User: The target is a cytoplasmic protein from Bacillota, possibly a single domain of it.

Target sequence: MLAKFKDLREQKKAYKECVKRSKALPNDYREVYNIASRYMLNFSTNDSSVINLFPEMLDMFEMGAAEGRDVLEIVGNDVMAFCDGLLEDVSAQTWTGKMRAKMNESIHKKLGR

Starting antibody Fv, numbered sequentially along each chain: VH: QVQLQQSGAELVRPGASVTLSCKASGYFFSLLSIHWVKQTPVHGLEWIGTIFPRSGDAAYNQKFKGKAILTAGKSSSTAYMELRSLTSEDSAVYYCTGRFGPFYYWGQGTLVTVSA VL: DVVMTQTPLSLPVSLGDQASISCRSSQSLLLSNGLNSLHWYLQKPGQSPNLLIYKASNRISGVPDRFSGSGSGTDFTLKISRVEAEDLGVYFCSQSLNGMMTFGGGTKLEIK

Modelled complex:
Amino acid sequence: MLAKFKDLREQKKAYKECVKRSKALPNDYREVYNIASRYMLNFSTNDSSVINLFPEMLDMFEMGAAEGRDVLEIVGNDVMAFCDGLLEDVSAQTWTGKMRAKMNESIHKKLGR
Amino acid sequence: QVQLQQSGAELVRPGASVTLSCKASGYFFSLLSIHWVKQTPVHGLEWIGTIFPRSGDAAYNQKFKGKAILTAGKSSSTAYMELRSLTSEDSAVYYCTGRFGPFYYWGQGTLVTVSA
Amino acid sequence: DVVMTQTPLSLPVSLGDQASISCRSSQSLLLSNGLNSLHWYLQKPGQSPNLLIYKASNRISGVPDRFSGSGSGTDFTLKISRVEAEDLGVYFCSQSLNGMMTFGGGTKLEIK
């Protein structure tokens, strides 16, 4: 099971906080965030790790906005390439964790522990 | 934009250890994946491993397991590589390189010289 | 893991020539989104490697259009339509599948 009831409730709360934070962004940042998050959620059906990117994206956008920087300076002119890169990193991190778990299981199986 | 600033050149003795650092610009660090790369004339560019600061997880090239240890300090926005049990074969330029979405950034390189 | 084989190792040219560099991977680099996790770098003397081509065929901003990348799966090519002096150096292909970063052996582009 991907999540217990308690974990699912925590995910919903974290997502609601992200929505609230996004609404406080300057208009250009908010538009980019909304497009990026909607795009990336299309890939979240099998892995909640995508939603965990949103607080970190918001941290970055909030700081960039506070510094008066243009949002496209931060994400680049190809917003979908930015999103694809983040999705690749999440996938790579998840794959690394699964690989380590498989190796530990193999060791424990061989040792009978 | 992300900039990666590496620590200065190291002159070290065989058998010692050294820790190299790679400081990223501020608030992007937890979204980076940071790779360490060794360069020598003989072997070219060799990937050592990758640290994911977000989780602290690291992946290693099998050749460098036991040689290199990758860590990250989120509060300092700095990735670290410890090189252990140095030999003359560890003399090289070491790069950190980071990925942030489609952007790839390279540090300036750190020369490590292992000499008796 | 993934082995990257790059040819030729040395590519002597005259200025204005076309240059072609081949990169082959031991595994498919094709991602589920149709992009390939294959990148091209140029390292000029005394410098860090600089990214030229992202995801097999996408030029990085500021890279001249005389550079083109092509290929998919396991076979990839970098072409330079008219070599200029600023293009000289060592070219590397690299893969980034599963958070790894494996390099080809490099191709030195140099004057005949």

All structures and outcomes here are computed rather than measured, with each effect resting on how a predicted interface scores.

With H: and L: marking the antibody's heavy and light chains, and target residues unprefixed, what do H:Phe28→Ser in CDR-H1 and L:Leu31→Glu in CDR-L1 do?

Reply: The design scores below the start, which remains the incumbent. H:Phe28 originally packs against Met60 and L:Leu31 against Glu88, but the variant has no reliable pose. Losing an aromatic ring and putting an acid near Glu88 could each hurt.

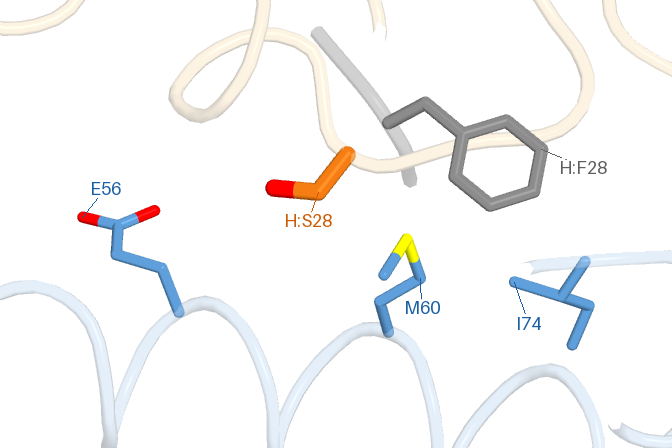
H:Phe28→Ser near Glu56, Met60 and Ile74, with the old side chain gray, the new one orange and target residues blue. Only one of the repeated predictions is pictured each time, with dashes for its possible hydrogen bonds; the discussion ignores those that don't recur across predictions.

User: What about H:Phe100→Pro in CDR-H3 with L:Asn98→Met in CDR-L3?

Reply: The modelled interface deteriorates. In the incumbent, H:Phe100 rests on Met60 and Phe82, and L:Asn98 on Trp95. The new contacts are uncertain. Proline would remove a broad hydrophobic surface and constrain the loop, though either replacement could be responsible.

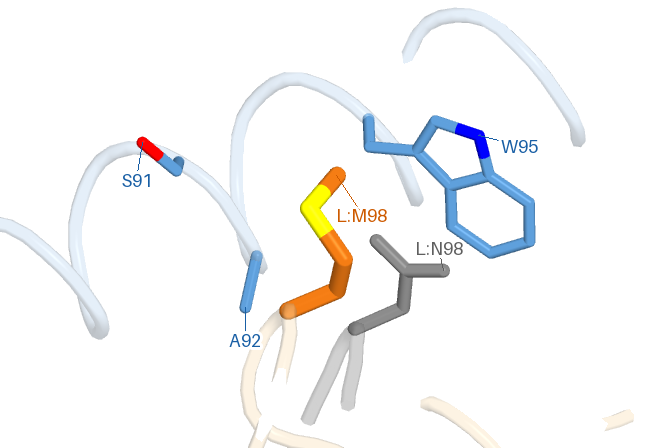
L:Asn98→Met beside Ser91, Ala92 and Trp95.

User: And H:Tyr27→Gly, in CDR-H1?

Reply: It is predicted to bind more weakly. The tyrosine covers Met60 and Met63, whose flexible, sulfur-containing side chains suit an aromatic partner. The variant cannot be placed with confidence, but glycine has no side chain to offer them, which probably explains the loss.

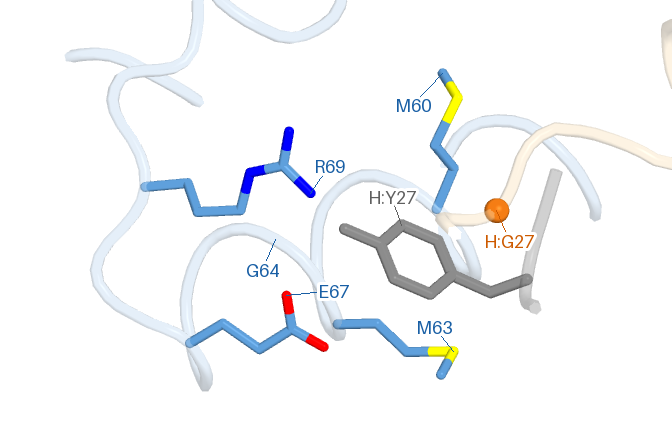
H:Tyr27→Gly laid onto the earlier design's pose, with Met60, Met63, Gly64, Glu67 and Arg69.

User: How does H:Pro102→Phe in CDR-H3 fare?

Reply: It is inferior by the score. Proline sits against Ala81 and Phe82, while the phenylalanine variant finds no dependable arrangement. The site may need proline's compactness or its restraint on the backbone more than extra hydrophobic area.

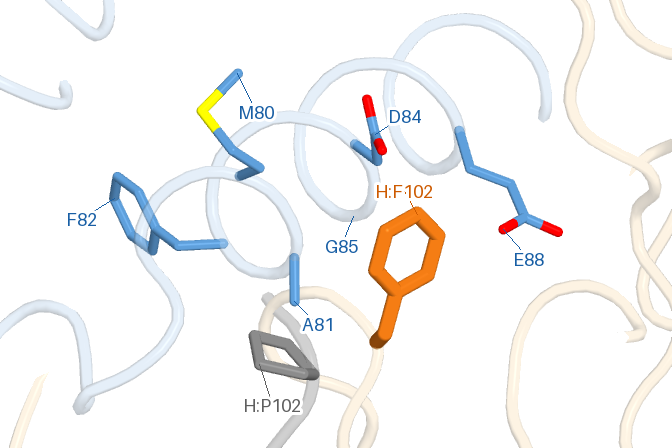
H:Pro102→Phe among Met80, Ala81, Phe82, Asp84, Gly85 and Glu88.

User: Suppose H:Arg54→Glu in CDR-H2 comes with H:Gly101→Glu in CDR-H3.

Reply: That design scores below the incumbent. H:Arg54 packs against Leu53 and hydrogen-bonds to Gln93, while H:Gly101 grazes Phe82, Gly85 and Leu86. Where the glutamates would settle is unclear. Both add negative charge near an acidic surface, and the one at H:101 may also lack room.

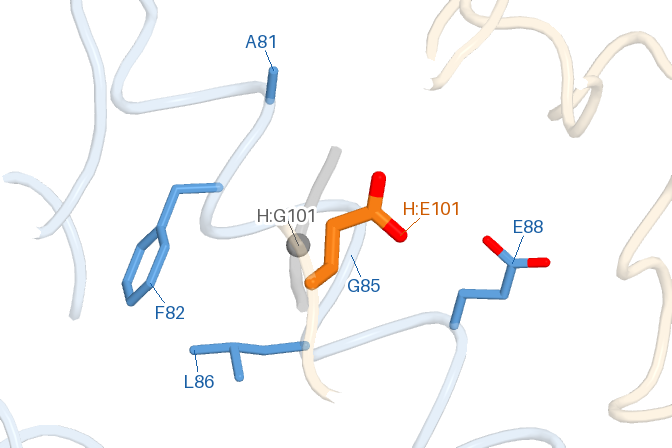
H:Gly101→Glu with Ala81, Phe82, Gly85, Leu86 and Glu88.

User: What happens with H:Ser30→Thr in CDR-H1?

Reply: Predicted binding weakens. Serine only brushes Glu56, and the threonine design has no trustworthy pose. So faint a contact explains little, although threonine's branching may sit poorly in this loop.

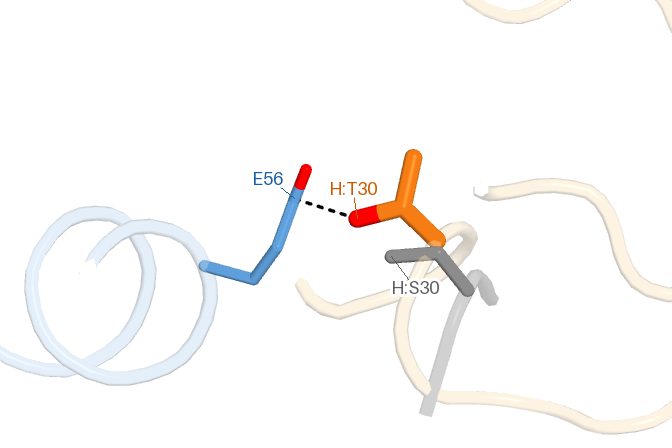
H:Ser30→Thr next to Glu56.

User: And H:Ala58→Leu in CDR-H2 together with H:Arg99→Gly in CDR-H3?

Reply: The pair is inferior by the score. H:Ala58 lies at the fringe of Thr96 and the target's Arg100, whereas H:Arg99 forms salt bridges with Glu88 and Asp89. The variant's placement is unresolved. Losing that charge pairing is a plausible cause, but the leucine may contribute.

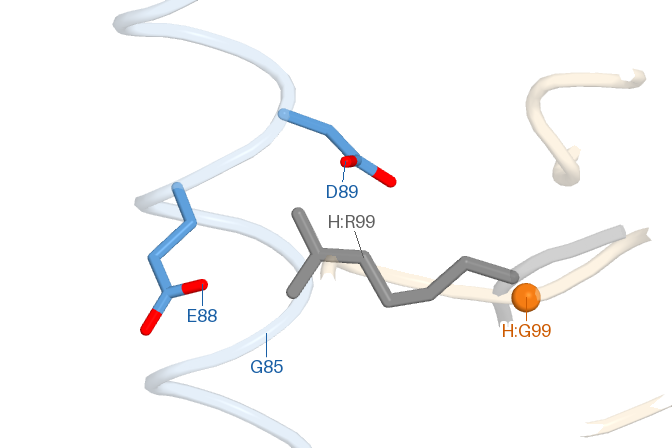
H:Arg99→Gly superimposed on the earlier design's pose, near Gly85, Glu88 and Asp89.

User: What does L:Met100→Arg in CDR-L3 do?

Reply: The modelled interface improves, and this design becomes the incumbent. Methionine has no consistent target contact, but arginine packs against Trp95, possibly because its flat, charged tip suits an aromatic face. H:Leu31 also gains contacts with Met57 and Leu86, suggesting that the effect reaches across the interface.

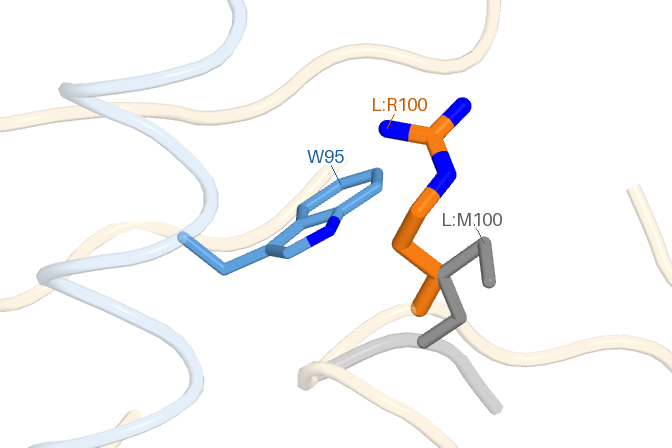
L:Met100→Arg beside Trp95.

User: From there, what about H:Phe52→Met in CDR-H2 with H:Phe100→Tyr?

Reply: This design is predicted to bind more weakly. H:Phe52 lies against Ala92 and Gln93, and H:Phe100 against Met60 and Phe82. Neither new residue can be located reliably. Methionine gives up a rigid ring, and tyrosine brings a hydroxyl to a nonpolar patch, so either could be at fault.

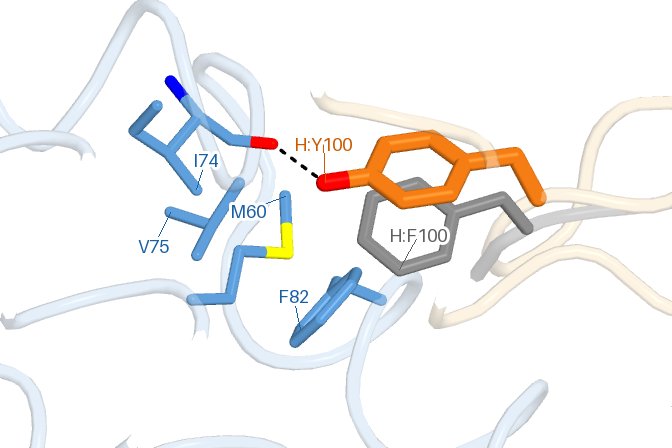
H:Phe100→Tyr with Met60, Ile74, Val75 and Phe82.

User: How about H:Asp57→Asn in CDR-H2 plus H:Pro102→Ile?

Reply: It scores far below the incumbent. H:Asp57 makes only glancing contact with Gln93 at this stage, while H:Pro102 still meets Ala81 and Phe82. No convincing pose emerges. The result fits a preference for proline, as with phenylalanine earlier, but the lost charge may matter too.

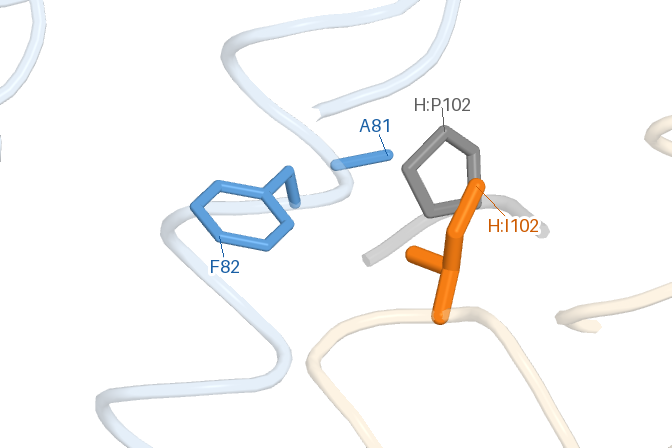
H:Pro102→Ile by Ala81 and Phe82.

User: What comes of H:Phe103→Tyr in CDR-H3 and L:Leu35→Lys in CDR-L1?

Reply: The design is superior by the score, and both replacements carry forward. H:Phe103 has no stable target contact in the incumbent, and tyrosine just reaches Val75 and Gly76. Neither residue at L:35 engages the target steadily. H:Phe52 trades Ala92 for Asp89, while H:Ser33 in CDR-H1 loses a hydrogen bond to Asp89. These shifts do not clearly explain the gain or single out either replacement.

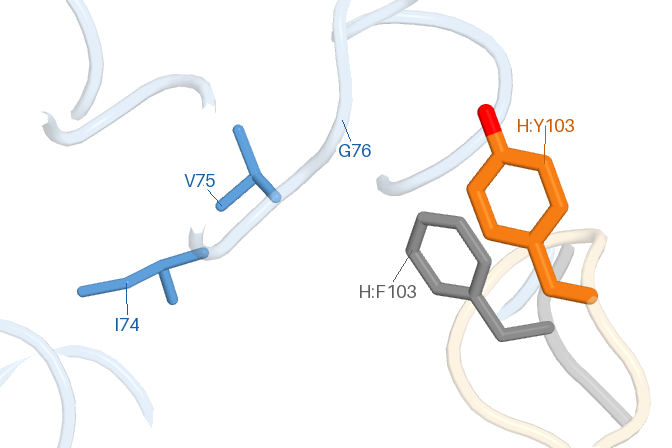
H:Phe103→Tyr near Ile74, Val75 and Gly76.

User: And H:Arg54→Tyr combined with H:Arg99→Leu?

Reply: Predicted binding is much weaker. H:Arg54 now lies along Leu53 and Glu56, and H:Arg99 packs against Glu88 while pairing with it and Asp89. The variant's contacts cannot be established. Removing two positive charges that face acids probably costs attraction, though their separate shares are unknown.

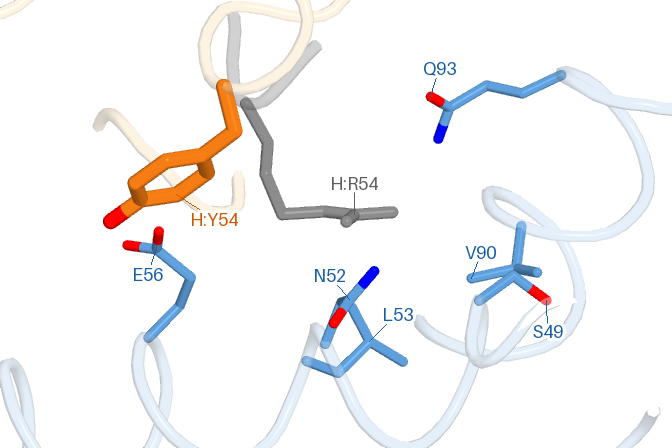
H:Arg54→Tyr overlaid on the earlier design's pose, with Ser49, Asn52, Leu53, Glu56, Val90 and Gln93.

User: What is the effect of H:Ser30→Gly?

Reply: It scores above the incumbent and takes its place. By now serine hydrogen-bonds to Glu56, which glycine merely skims. H:Ser33 regains its bond to Asp89, and H:Phe28 loses contact with Ile74. A smaller, more flexible residue may let CDR-H1 settle better, which would also fit the earlier threonine result.

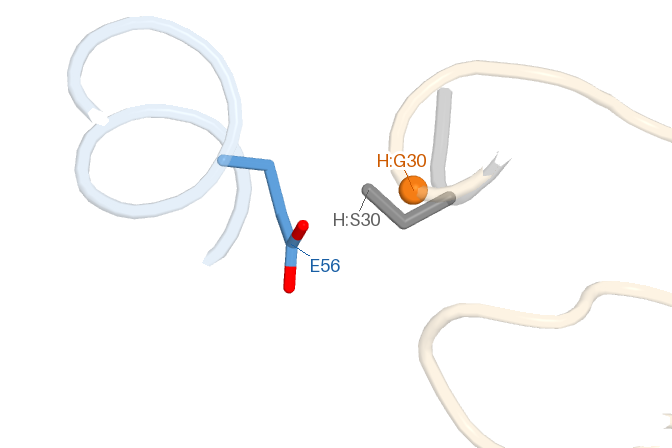
H:Ser30→Gly alongside Glu56.

User: What if H:Gly30→Thr accompanies H:Tyr103→Thr?

Reply: The modelled interface deteriorates sharply. H:Thr30 makes the hydrogen bond to Glu56 that glycine lacks, but H:Leu31 loses Met57, and the framework residue H:Lys74 loses its salt bridge to Glu56. Neither residue at H:103 holds a target contact here, although the ring could support the loop. Either replacement may contribute, and the added hydrogen bond does not compensate.

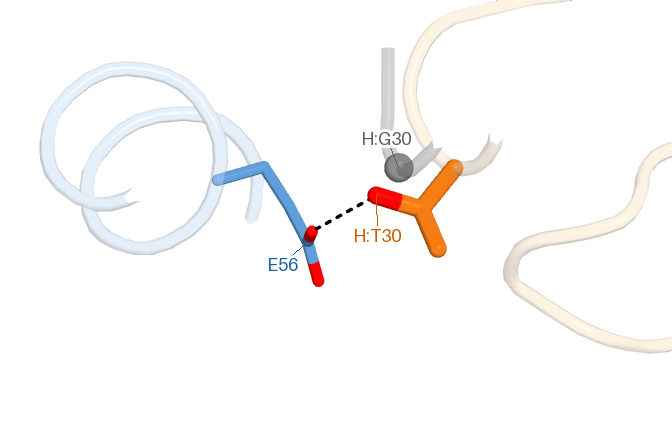
H:Gly30→Thr facing Glu56.

User: How does H:Gly101→His fare?

Reply: It is far inferior by the score. Glycine lies lightly against Ala81, Phe82, Gly85 and Leu86, and the histidine variant has no well-defined pose. As with glutamate, a side chain may crowd this helix or disfavor a backbone shape that glycine allows.

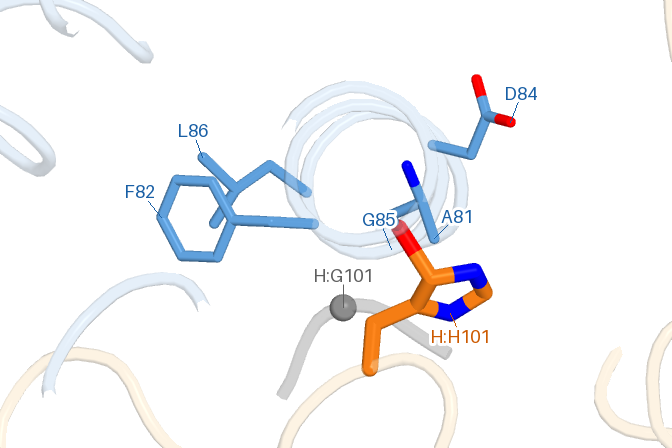
H:Gly101→His with Ala81, Phe82, Asp84, Gly85 and Leu86.

User: Which design is best overall?

Reply: The one carrying L:Met100→Arg, H:Phe103→Tyr, L:Leu35→Lys and H:Ser30→Gly. It scores far above the start, and its predicted interface is moderately confident.

Final sequence: VH: QVQLQQSGAELVRPGASVTLSCKASGYFFGLLSIHWVKQTPVHGLEWIGTIFPRSGDAAYNQKFKGKAILTAGKSSSTAYMELRSLTSEDSAVYYCTGRFGPYYYWGQGTLVTVSA VL: DVVMTQTPLSLPVSLGDQASISCRSSQSLLLSNGKNSLHWYLQKPGQSPNLLIYKASNRISGVPDRFSGSGSGTDFTLKISRVEAEDLGVYFCSQSLNGRMTFGGGTKLEIK

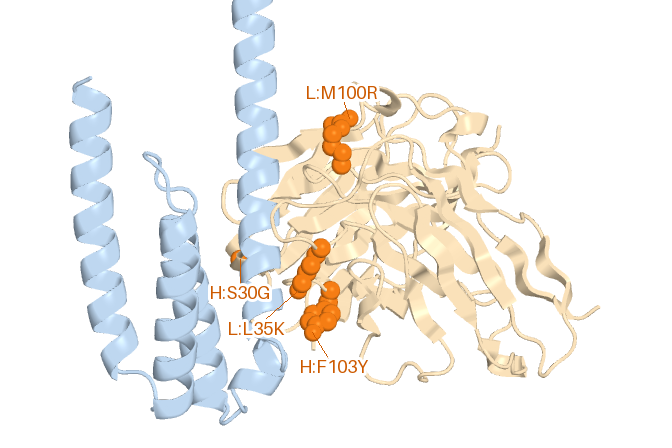
The whole final complex, with the target pale blue, the binder pale orange and side chains that differ from the start as orange spheres.

User: What does this target want from a binder?

Reply: The predictions favor hydrophobic cover for a mostly helical surface, with positive charges facing its acids. The aromatics H:Tyr27, H:Phe28 and H:Phe100 gather on Met60 with H:Leu31, which also reaches Met57 and Leu86. H:Phe100 meets Phe82, and H:Tyr27 covers Met63 while hydrogen-bonding to Glu67 and Arg69.

Around that core, H:Arg99 pairs with Glu88 and Asp89, L:Lys55 with Glu88, and H:Lys74 with Glu56. H:Phe52 packs against Asp89 and Gln93, H:Arg54 and H:Ser55 hydrogen-bond to Gln93, and H:Ser33 to Asp89. These roles rest on modelled contacts or paired replacements.

Single replacements support tyrosine at H:27, glycine at H:30 and H:101, proline at H:102, and arginine at L:100, although that arginine's Trp95 contact is not among the final design's main ones. H:Tyr103 and L:Lys35 are favored as a pair.

The predictions argue against stripping the core aromatics, removing the arginines that face acids, adding negative charge nearby, or putting bulk at H:30, H:101 or H:102.